Minibinder replacements against phosphoenolpyruvate--glycerone phosphotransferase

The target is phosphoenolpyruvate--glycerone phosphotransferase from Eubacteriales: MMKITGKIYAEYLAEAYQYIHDKGDYITELDSATGDGDHWSNMDMGFHRLAEMKFELADMPMDQLLKKVGMTMMSVIGGSSGVLYGGAYIAASKVVAGKNELSLAELCDVLNAMLTDIQERGKAKPGMKTMIDALAPAVERFKLGLVNKENIESIFSEIKQVAADGAEATKGMEAVKGRASYQKNKGVGHLDPGAVTMSYQIGVLCDVISKEIKAE

The starting minibinder is: DEEFRALITRALEKLFERFDDDEDIEKFISLKAQLEREDGDDFDWSGSWSLEEIEELLKRFER

Folding the sequences together gives this model.
């Protein structure tokens, strides 16, 4: 039975850092079309700090790891992303209080708590051209796969795909929030950089988990 | 203004040192959201903190 440990989650965070870091020019190009051009640098700074903490995090119980990640993101990531990511991780830590390692169902609960917190704190719903547009379909797909007792490798392959599709779908959406909402067409024709970076995180998480499943 | 934002930043630093209490965590989130709020943001991140409330919070961390 697979469990998500601090070691696995810390590996995920380090790989997410590397992925986002390597996409810096692209993310900044997306952000410049509808934003102020600093989304990548904010995310890079926060994930760099988390990657530096890899050994520290790897030895933590999962509930404490999630709390530590949330506090770190809140303090290091600037702009609304820091508030949303930080708050989300802190909310997630509470739903798994006392857990040293997580089942896949508990990981789903973590992602769902993040989704709920971001929607409430950010006053956002799917379709509003935000990070929710990647995260919401991912959480929905995860829940469905668990309820239907689907093959675990298939679940994570599908989660990765729906998160990417959700980010891509933001291209056709009108922005309700943020700088893009001030544009004449409210950002239609451009991807939301927050949804893109969320889809990257989800994709890396799925890849790390799939790798761990195969190693068993 | 600039002085008010500096006060919020100091409160955030003190709260960060003491992340053991759920109430202090929520205060941190609320202050961070107020600091990061921009014109045109339609998000209801948190309530608003007054200068007096922040000064009282800082006094609590003096010992």
């Amino acid at each position: 039975m697979m469990k998500i440990t601090g070691k696995i989650y810390a590996e995920y965070l380090a790989e997410a850092y590397q992925y986002i870091h390597d996409k810096g020019d692209y993310i900044t190009e997306l952000d410049s079309a509808t934003g102020d051009g600093d989304h990548w640098s904010n995310m890079d700074m926060g994930f760099h700090r988390l990657a530096e903490m890899k050994f520290e995090l790897a030895d933590m119980p999962m509930d404490q790891l999630l709390k530590k990640v949330g506090m770190t993101m809140m303090s290091v990531i600037g702009g609304s992303s820091g508030v949303l990511y930080g708050g989300a991780y802190i909310a997630a830590s509470k739903v798994v209080a006392g857990k040293n390692e997580l089942s896949l169902a508990e990981l789903c609960d973590v992602l769902n708590a993040m989704l709920t917190d971001i929607q409430e704190r950010g006053k956002a719903k799917p379709g509003m051209k935000t990070m929710i547009d990647a995260l919401a379909p991912a959480v929905e797909r995860f829940k469905l796969g668990l309820v239907n007792k689907e093959n675990i490798e298939s679940i994570f392959s599908e989660i990765k795909q729906v998160a990417a599709d959700g980010a891509e779908a933001t291209k056709g959406m009108e922005a309700v929030k943020g700088r893009a909402s001030y544009q004449k067409n409210k950002g239609v024709g451009h991807l939301d950089p927050g949804a893109v970076t969320m889809s990257y995180q989800i994709g890396v998480l799925c890849d790390v988990i799939s790798k761990e499943i195969k190693a068993e | 203004d600039e002085e008010f934002r500096a006060l919020i930043t100091r409160a955030l630093e003190k709260l960060f040192e003491r992340f053991d209490d759920d109430e202090d965590i929520e205060k941190f989130i609320s202050l961070k959201a107020q600091l990061e709020r921009e014109d045109g943001d339609d998000f209801d991140w948190s309530g608003s903190w007054s200068l007096e409330e922040i000064e009282e919070l800082l006094k609590r961390f003096e010992r």

Every structure and every effect on binding described here is computed rather than measured.

Trial 1. Would F19I+F43V be considered an affinity-maturing change to the starting design, our first reference?

Prediction: No, modelled affinity stays about flat, and the reference stands. In the binder's loops, I19 keeps the packing of F19 against target M71 but not its backbone hydrogen bond to target K67. The smaller V43 loses touch with target G122 and K177. These contacts seem dispensable here, unless the two replacements offset each other.

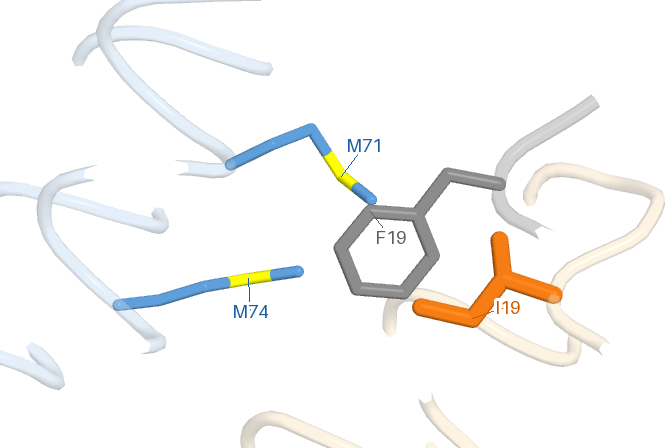
F19I beside target M71 and M74, with the old side chain gray, the new one orange and target residues blue. Each close-up shows one of several predicted models, with close polar atoms joined by dashes; the description keeps to bonds found in a majority of the models.

Trial 2. How would you characterise the effect of E26Q on binding?

Prediction: Unfavourable: computed binding suffers, so E26 stays. This glutamate in the binder's second helix forms a salt bridge with target K94. Glutamine is similar in size but uncharged, and the variant cannot be placed reliably on the target, suggesting that the negative charge matters.

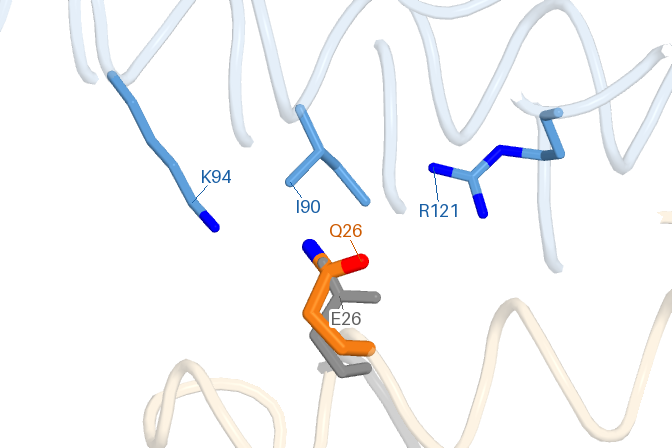
E26Q with target I90, K94 and R121.

Trial 3. Does the D22T+G40M+F43E variant hold on to the target more tightly?

Prediction: Seemingly not; its predicted grip loosens, and it is dropped. In the reference, D22 in the second helix grazes target K94, loop residue G40 grazes target Y182, and F43 rests on target G122 and K177. The variant's placement is uncertain. Losing an acid, a flexible glycine or an aromatic ring could each contribute.

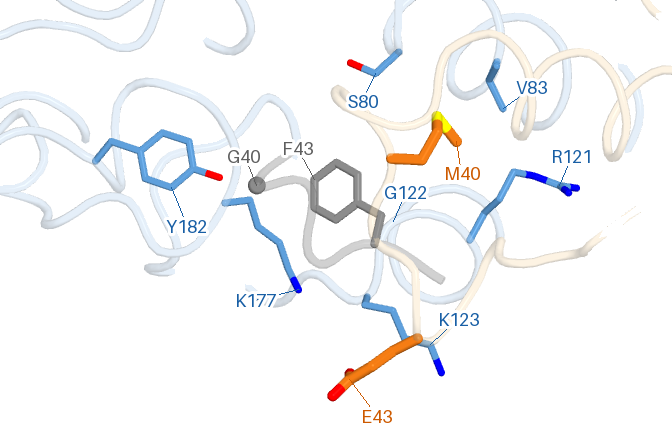
F43E and G40M laid onto the reference's pose, with target residues including G122, K177 and Y182.

Trial 4. Would ordering D39W+W45N give me a better binder than I have now?

Prediction: No, a worse binder is expected, so neither replacement is kept. Binder D39, in the second helix, only brushes target Y182, while loop residue W45 lies against target S80, V83 and L84. No dependable arrangement emerges for the variant. Added bulk at 39 or a polar asparagine facing a largely hydrophobic patch might be responsible.

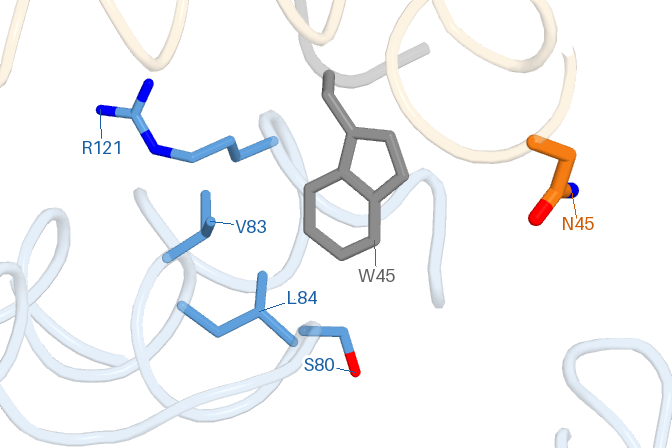
W45N laid onto the reference's pose, near target S80, V83, L84 and R121.

Trial 5. Does the K32L variant bind the target more tightly than the reference does?

Prediction: No, it is modelled to bind less tightly, and K32 stays. From the binder's second helix, this lysine hydrogen-bonds to the backbone of target M74 and packs against target M74 and V83. Leucine offers hydrocarbon but no side-chain donor, which may be why the variant finds no convincing fit.

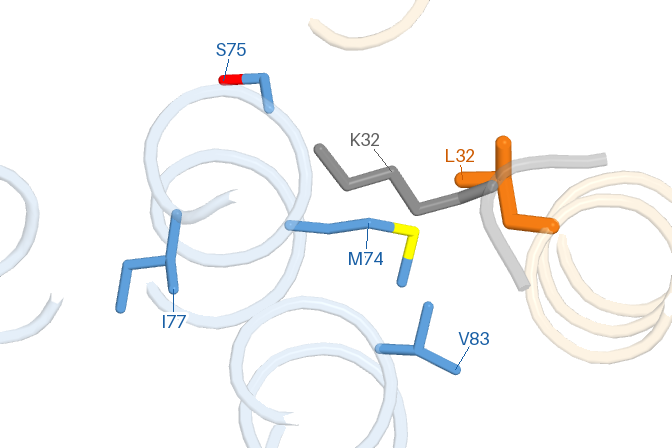
K32L with target M74, S75, I77 and V83.

Trial 6. Would F28Y+W45V count as an affinity-maturing change?

Prediction: No, predicted affinity stays roughly level, and the reference is unchanged. In the binder's second helix, Y28 keeps the contact of F28 with target M74 and adds target M71. V45 gives up the tryptophan's packing and just skims target R121, while binder F43 now meets target S80. The gains may balance the losses, and tryptophan at 45 appears replaceable in this combination.

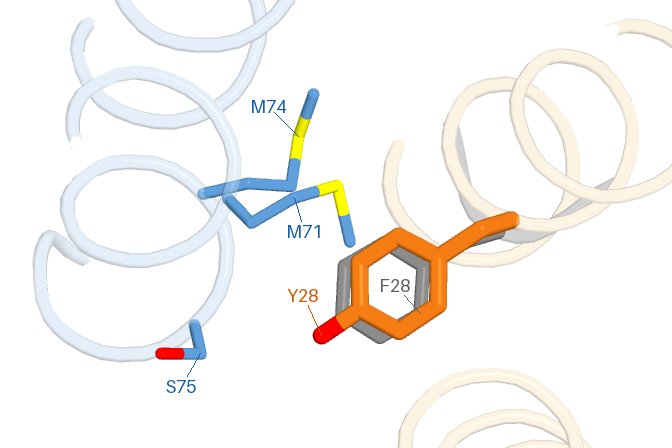
F28Y with target M71, M74 and S75.

Trial 7. What is the effect of D22N+K32G on binding?

Prediction: Unfavourable: modelled binding suffers, and the pair is set aside. N22 removes a charge near target K94, and G32 removes the side chain that reaches target M74 and V83. The variant has no trustworthy placement. Trial 5 and glycine's tendency to destabilise helices make position 32 the likelier cause, though it is not isolated here.

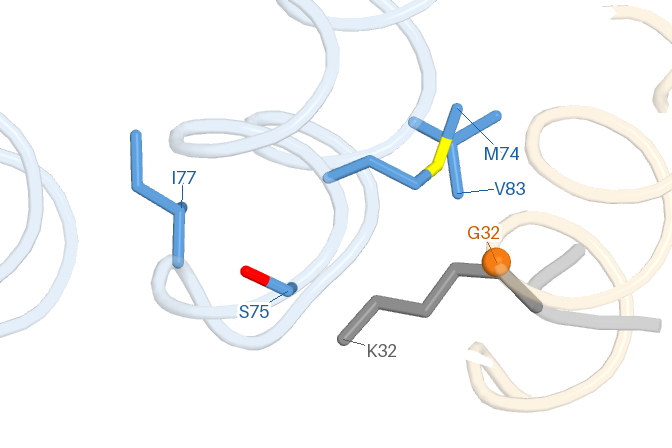
K32G with target M74, S75, I77 and V83.

Trial 8. Does the F19I+F43Y variant hold the target more tightly?

Prediction: Seemingly yes; its computed grip tightens, and it becomes the reference. I19 again keeps target M71 and loses the bond to target K67. Y43 retains the contacts of F43 with target G122 and K177 and extends to target L84. Elsewhere, binder K32 gains a hydrogen bond to the backbone of target I77 and packing on target G82, and binder D44 forms a salt bridge with target K123. This variant differs from that of trial 1 only at 43, so tyrosine outdoes valine there, plausibly because its ring spans a surface that valine cannot reach.

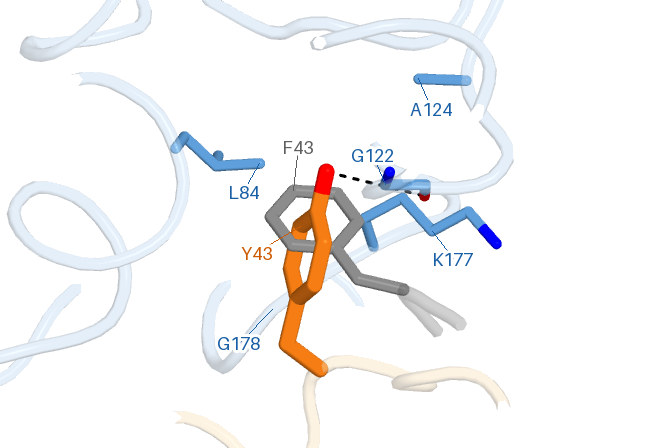
F43Y with the old binder laid onto the new pose, near target L84, G122, A124, K177 and G178.

Trial 9. Would ordering E26Q on this reference give me a better binder?

Prediction: No, a far worse binder is expected, so E26 is retained. The binder's glutamate now pairs with target R121 instead of K94, and with glutamine the complex again cannot be modelled with confidence. The partner differs from trial 2, but the inference holds: this basic region favors a negative charge.

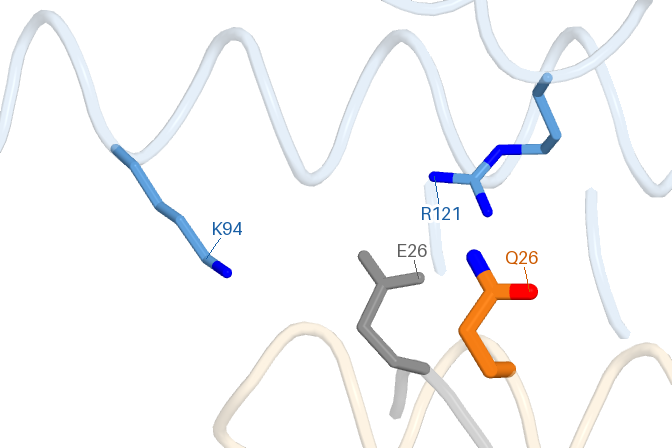
E26Q with target K94 and R121.

Trial 10. Does the F16Y variant bind more tightly than the reference does?

Prediction: No, it is computed to bind less tightly and is not adopted. F16, in the binder's first helix, sits against target M71, M74 and S75. Y16 keeps target M71 and S75 but loses M74, and binder K32 leaves target G82. The added hydroxyl gains no hydrogen bond to the target here, so it may disturb packing without compensation.

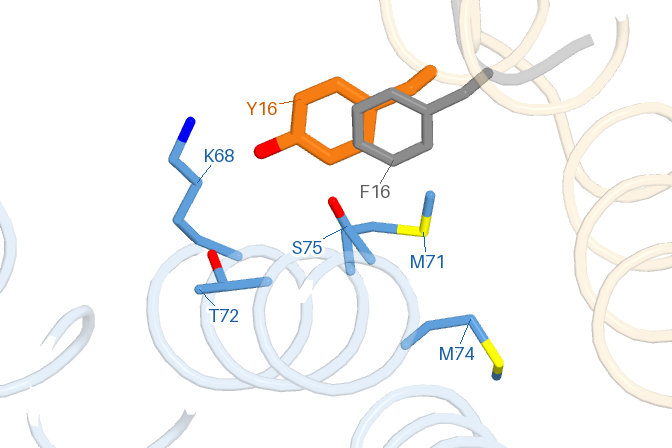
F16Y with target K68, M71, T72, M74 and S75.

Trial 11. Would E26Y+F28I+A33T be considered affinity-maturing?

Prediction: No, it erodes predicted affinity, and the reference stands. All three sit in the binder's second helix. Y26 trades the salt bridge with target R121 for a hydrogen bond to target K94. I28 only grazes target M71 and M74, where F28 leans on M74 and S75, and T33 has less contact with target V83 than A33 does. The binder shifts: its G40 backbone bonds to target Y182, while its I19, K32 and D42 lose packing on target M71, G82 and Y182, respectively. Lost charge and poorer fit may both contribute.

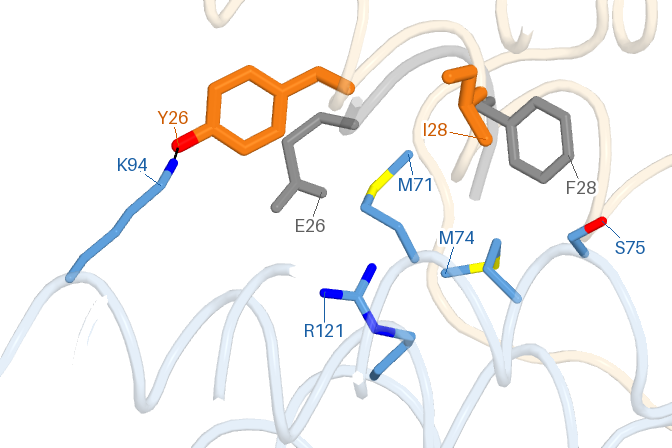
F28I and E26Y with target M71, M74, S75, K94 and R121.

Trial 12. How does F28Y alone affect binding?

Prediction: Neutral: modelled binding is essentially unaltered, and F28 stays. The binder's tyrosine keeps target M74 but loses S75, and binder K32 comes off target G82. Together with trial 6, this suggests that either aromatic ring covers the methionine adequately.

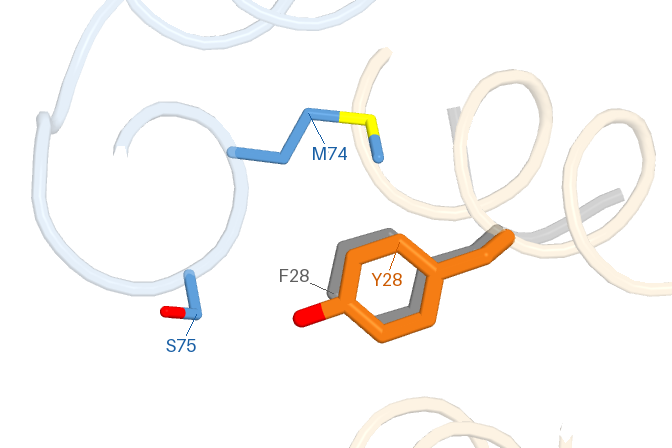
F28Y with target M74 and S75.

Trial 13. Does the F16Y+Y43I+S46D variant hold on more tightly?

Prediction: Seemingly not; its expected grip loosens, and it is discarded. Y16 again loses target M74, I43 gives up target L84, G122 and K177, and binder loop position 46 makes no lasting contact as either residue. Binder E26 switches from target R121 to K94, binder F28 gains target M71, and binder K32 loses target G82. F16Y alone is already unfavourable on this reference, so any cost of losing the ring at 43 cannot be separated out.

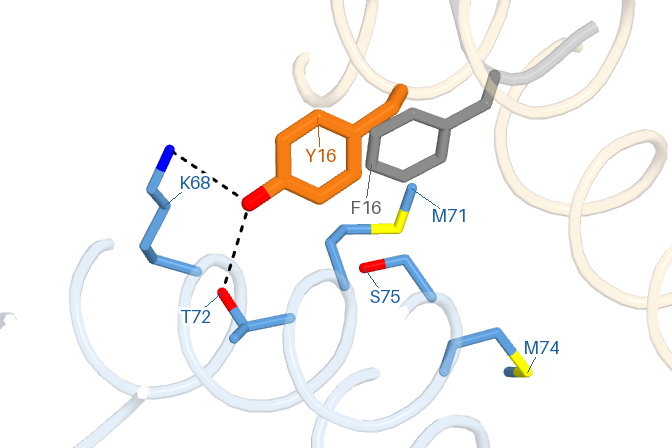
F16Y near target K68, M71, T72, M74 and S75.

Trial 14. Would ordering E17D+E36A+R37K give me a better binder than I have now?

Prediction: Yes, a far better binder is expected, and it becomes the reference. Binder positions 17, in the first helix, and 37, in the second, have no persistent target contact before or after. A36 still nestles against target G79 but lacks the glutamate's hydrogen bond to that residue's backbone, while binder D39 gains a backbone hydrogen bond to target R179. A small, helix-friendly alanine may let the binder settle against this glycine-rich target loop. Still, the contacts do not fully explain so large a gain, and no single replacement can take the credit.

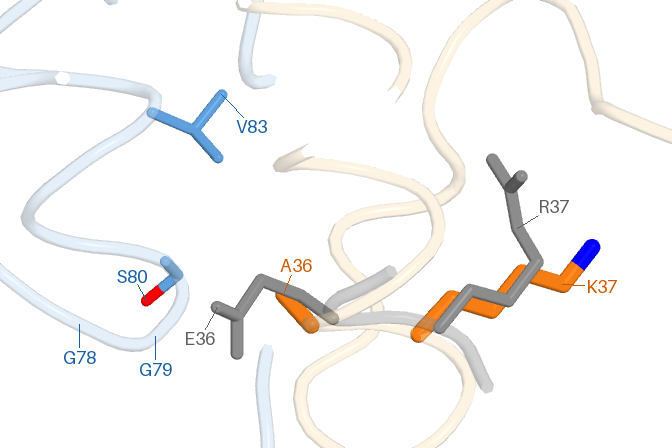
E36A and R37K with target G78, G79, S80 and V83.

Trial 15. Does F16Y, made on this reference, bind more tightly than the reference does?

Prediction: Yes, it is modelled to bind more tightly, and it is kept. Here binder F16 touches target M74 and S75. Y16 preserves both, adds packing against target M71 and hydrogen-bonds to its backbone, although binder K32 loses packing on target M74 and G82. Unlike in trials 10 and 13, the tyrosine has a polar partner on the target. The replacements of trial 14 may have adjusted the fit enough to bring that bond within reach.

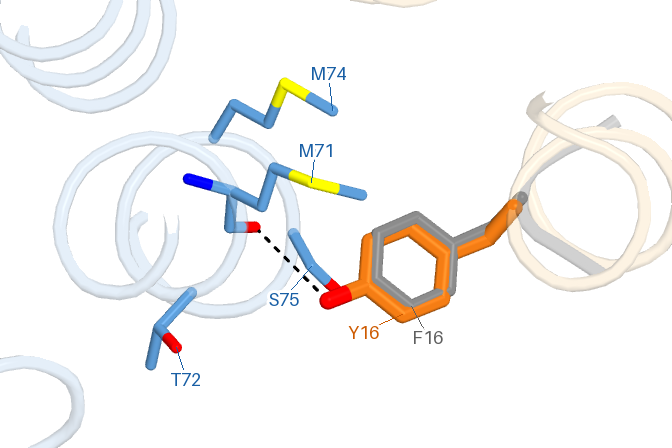
F16Y with target M71, T72, M74 and S75.

The best design overall carries F16Y+E17D+F19I+E36A+R37K+F43Y. It has a confidently modelled interface and is predicted to bind far better than the start. Its sequence is: DEEFRALITRALEKLYDRIDDDEDIEKFISLKAQLAKEDGDDYDWSGSWSLEEIEELLKRFER

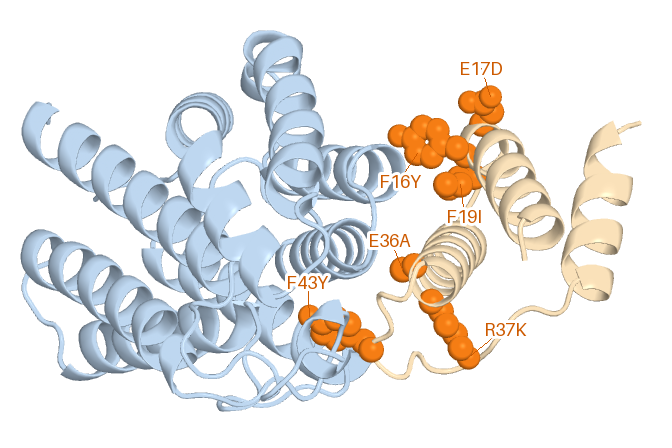
The final complex, with the target pale blue, the binder pale orange and side chains that differ from the start as orange spheres.

What does this target want from a binder?

The predictions favor hydrophobic cover for target M71 and M74, supplied by binder Y16, I19, I25, F28 and I29. Position 28 accepts phenylalanine or tyrosine, whereas tyrosine at 16 is favored only where it gains a hydrogen bond. They also favor an acid at binder position 26, facing target K94 or R121, and a lysine at 32, bonding to the backbone of target M74, S75 and I77.

Small alanines at binder positions 33 and 36 fit against target V83 and G79, though neither is tested alone. In the binder's loop, tyrosine is the preferred residue tried at 43, reaching target L84, G122 and K177, while D44 pairs with target K123 and W45 covers target V83 and L84.

The predictions argue against neutralising binder E26 or removing the amine of K32. Less certainly, because they come only in combinations, they also discourage isoleucine at 28, glutamate at 43 and asparagine at 45.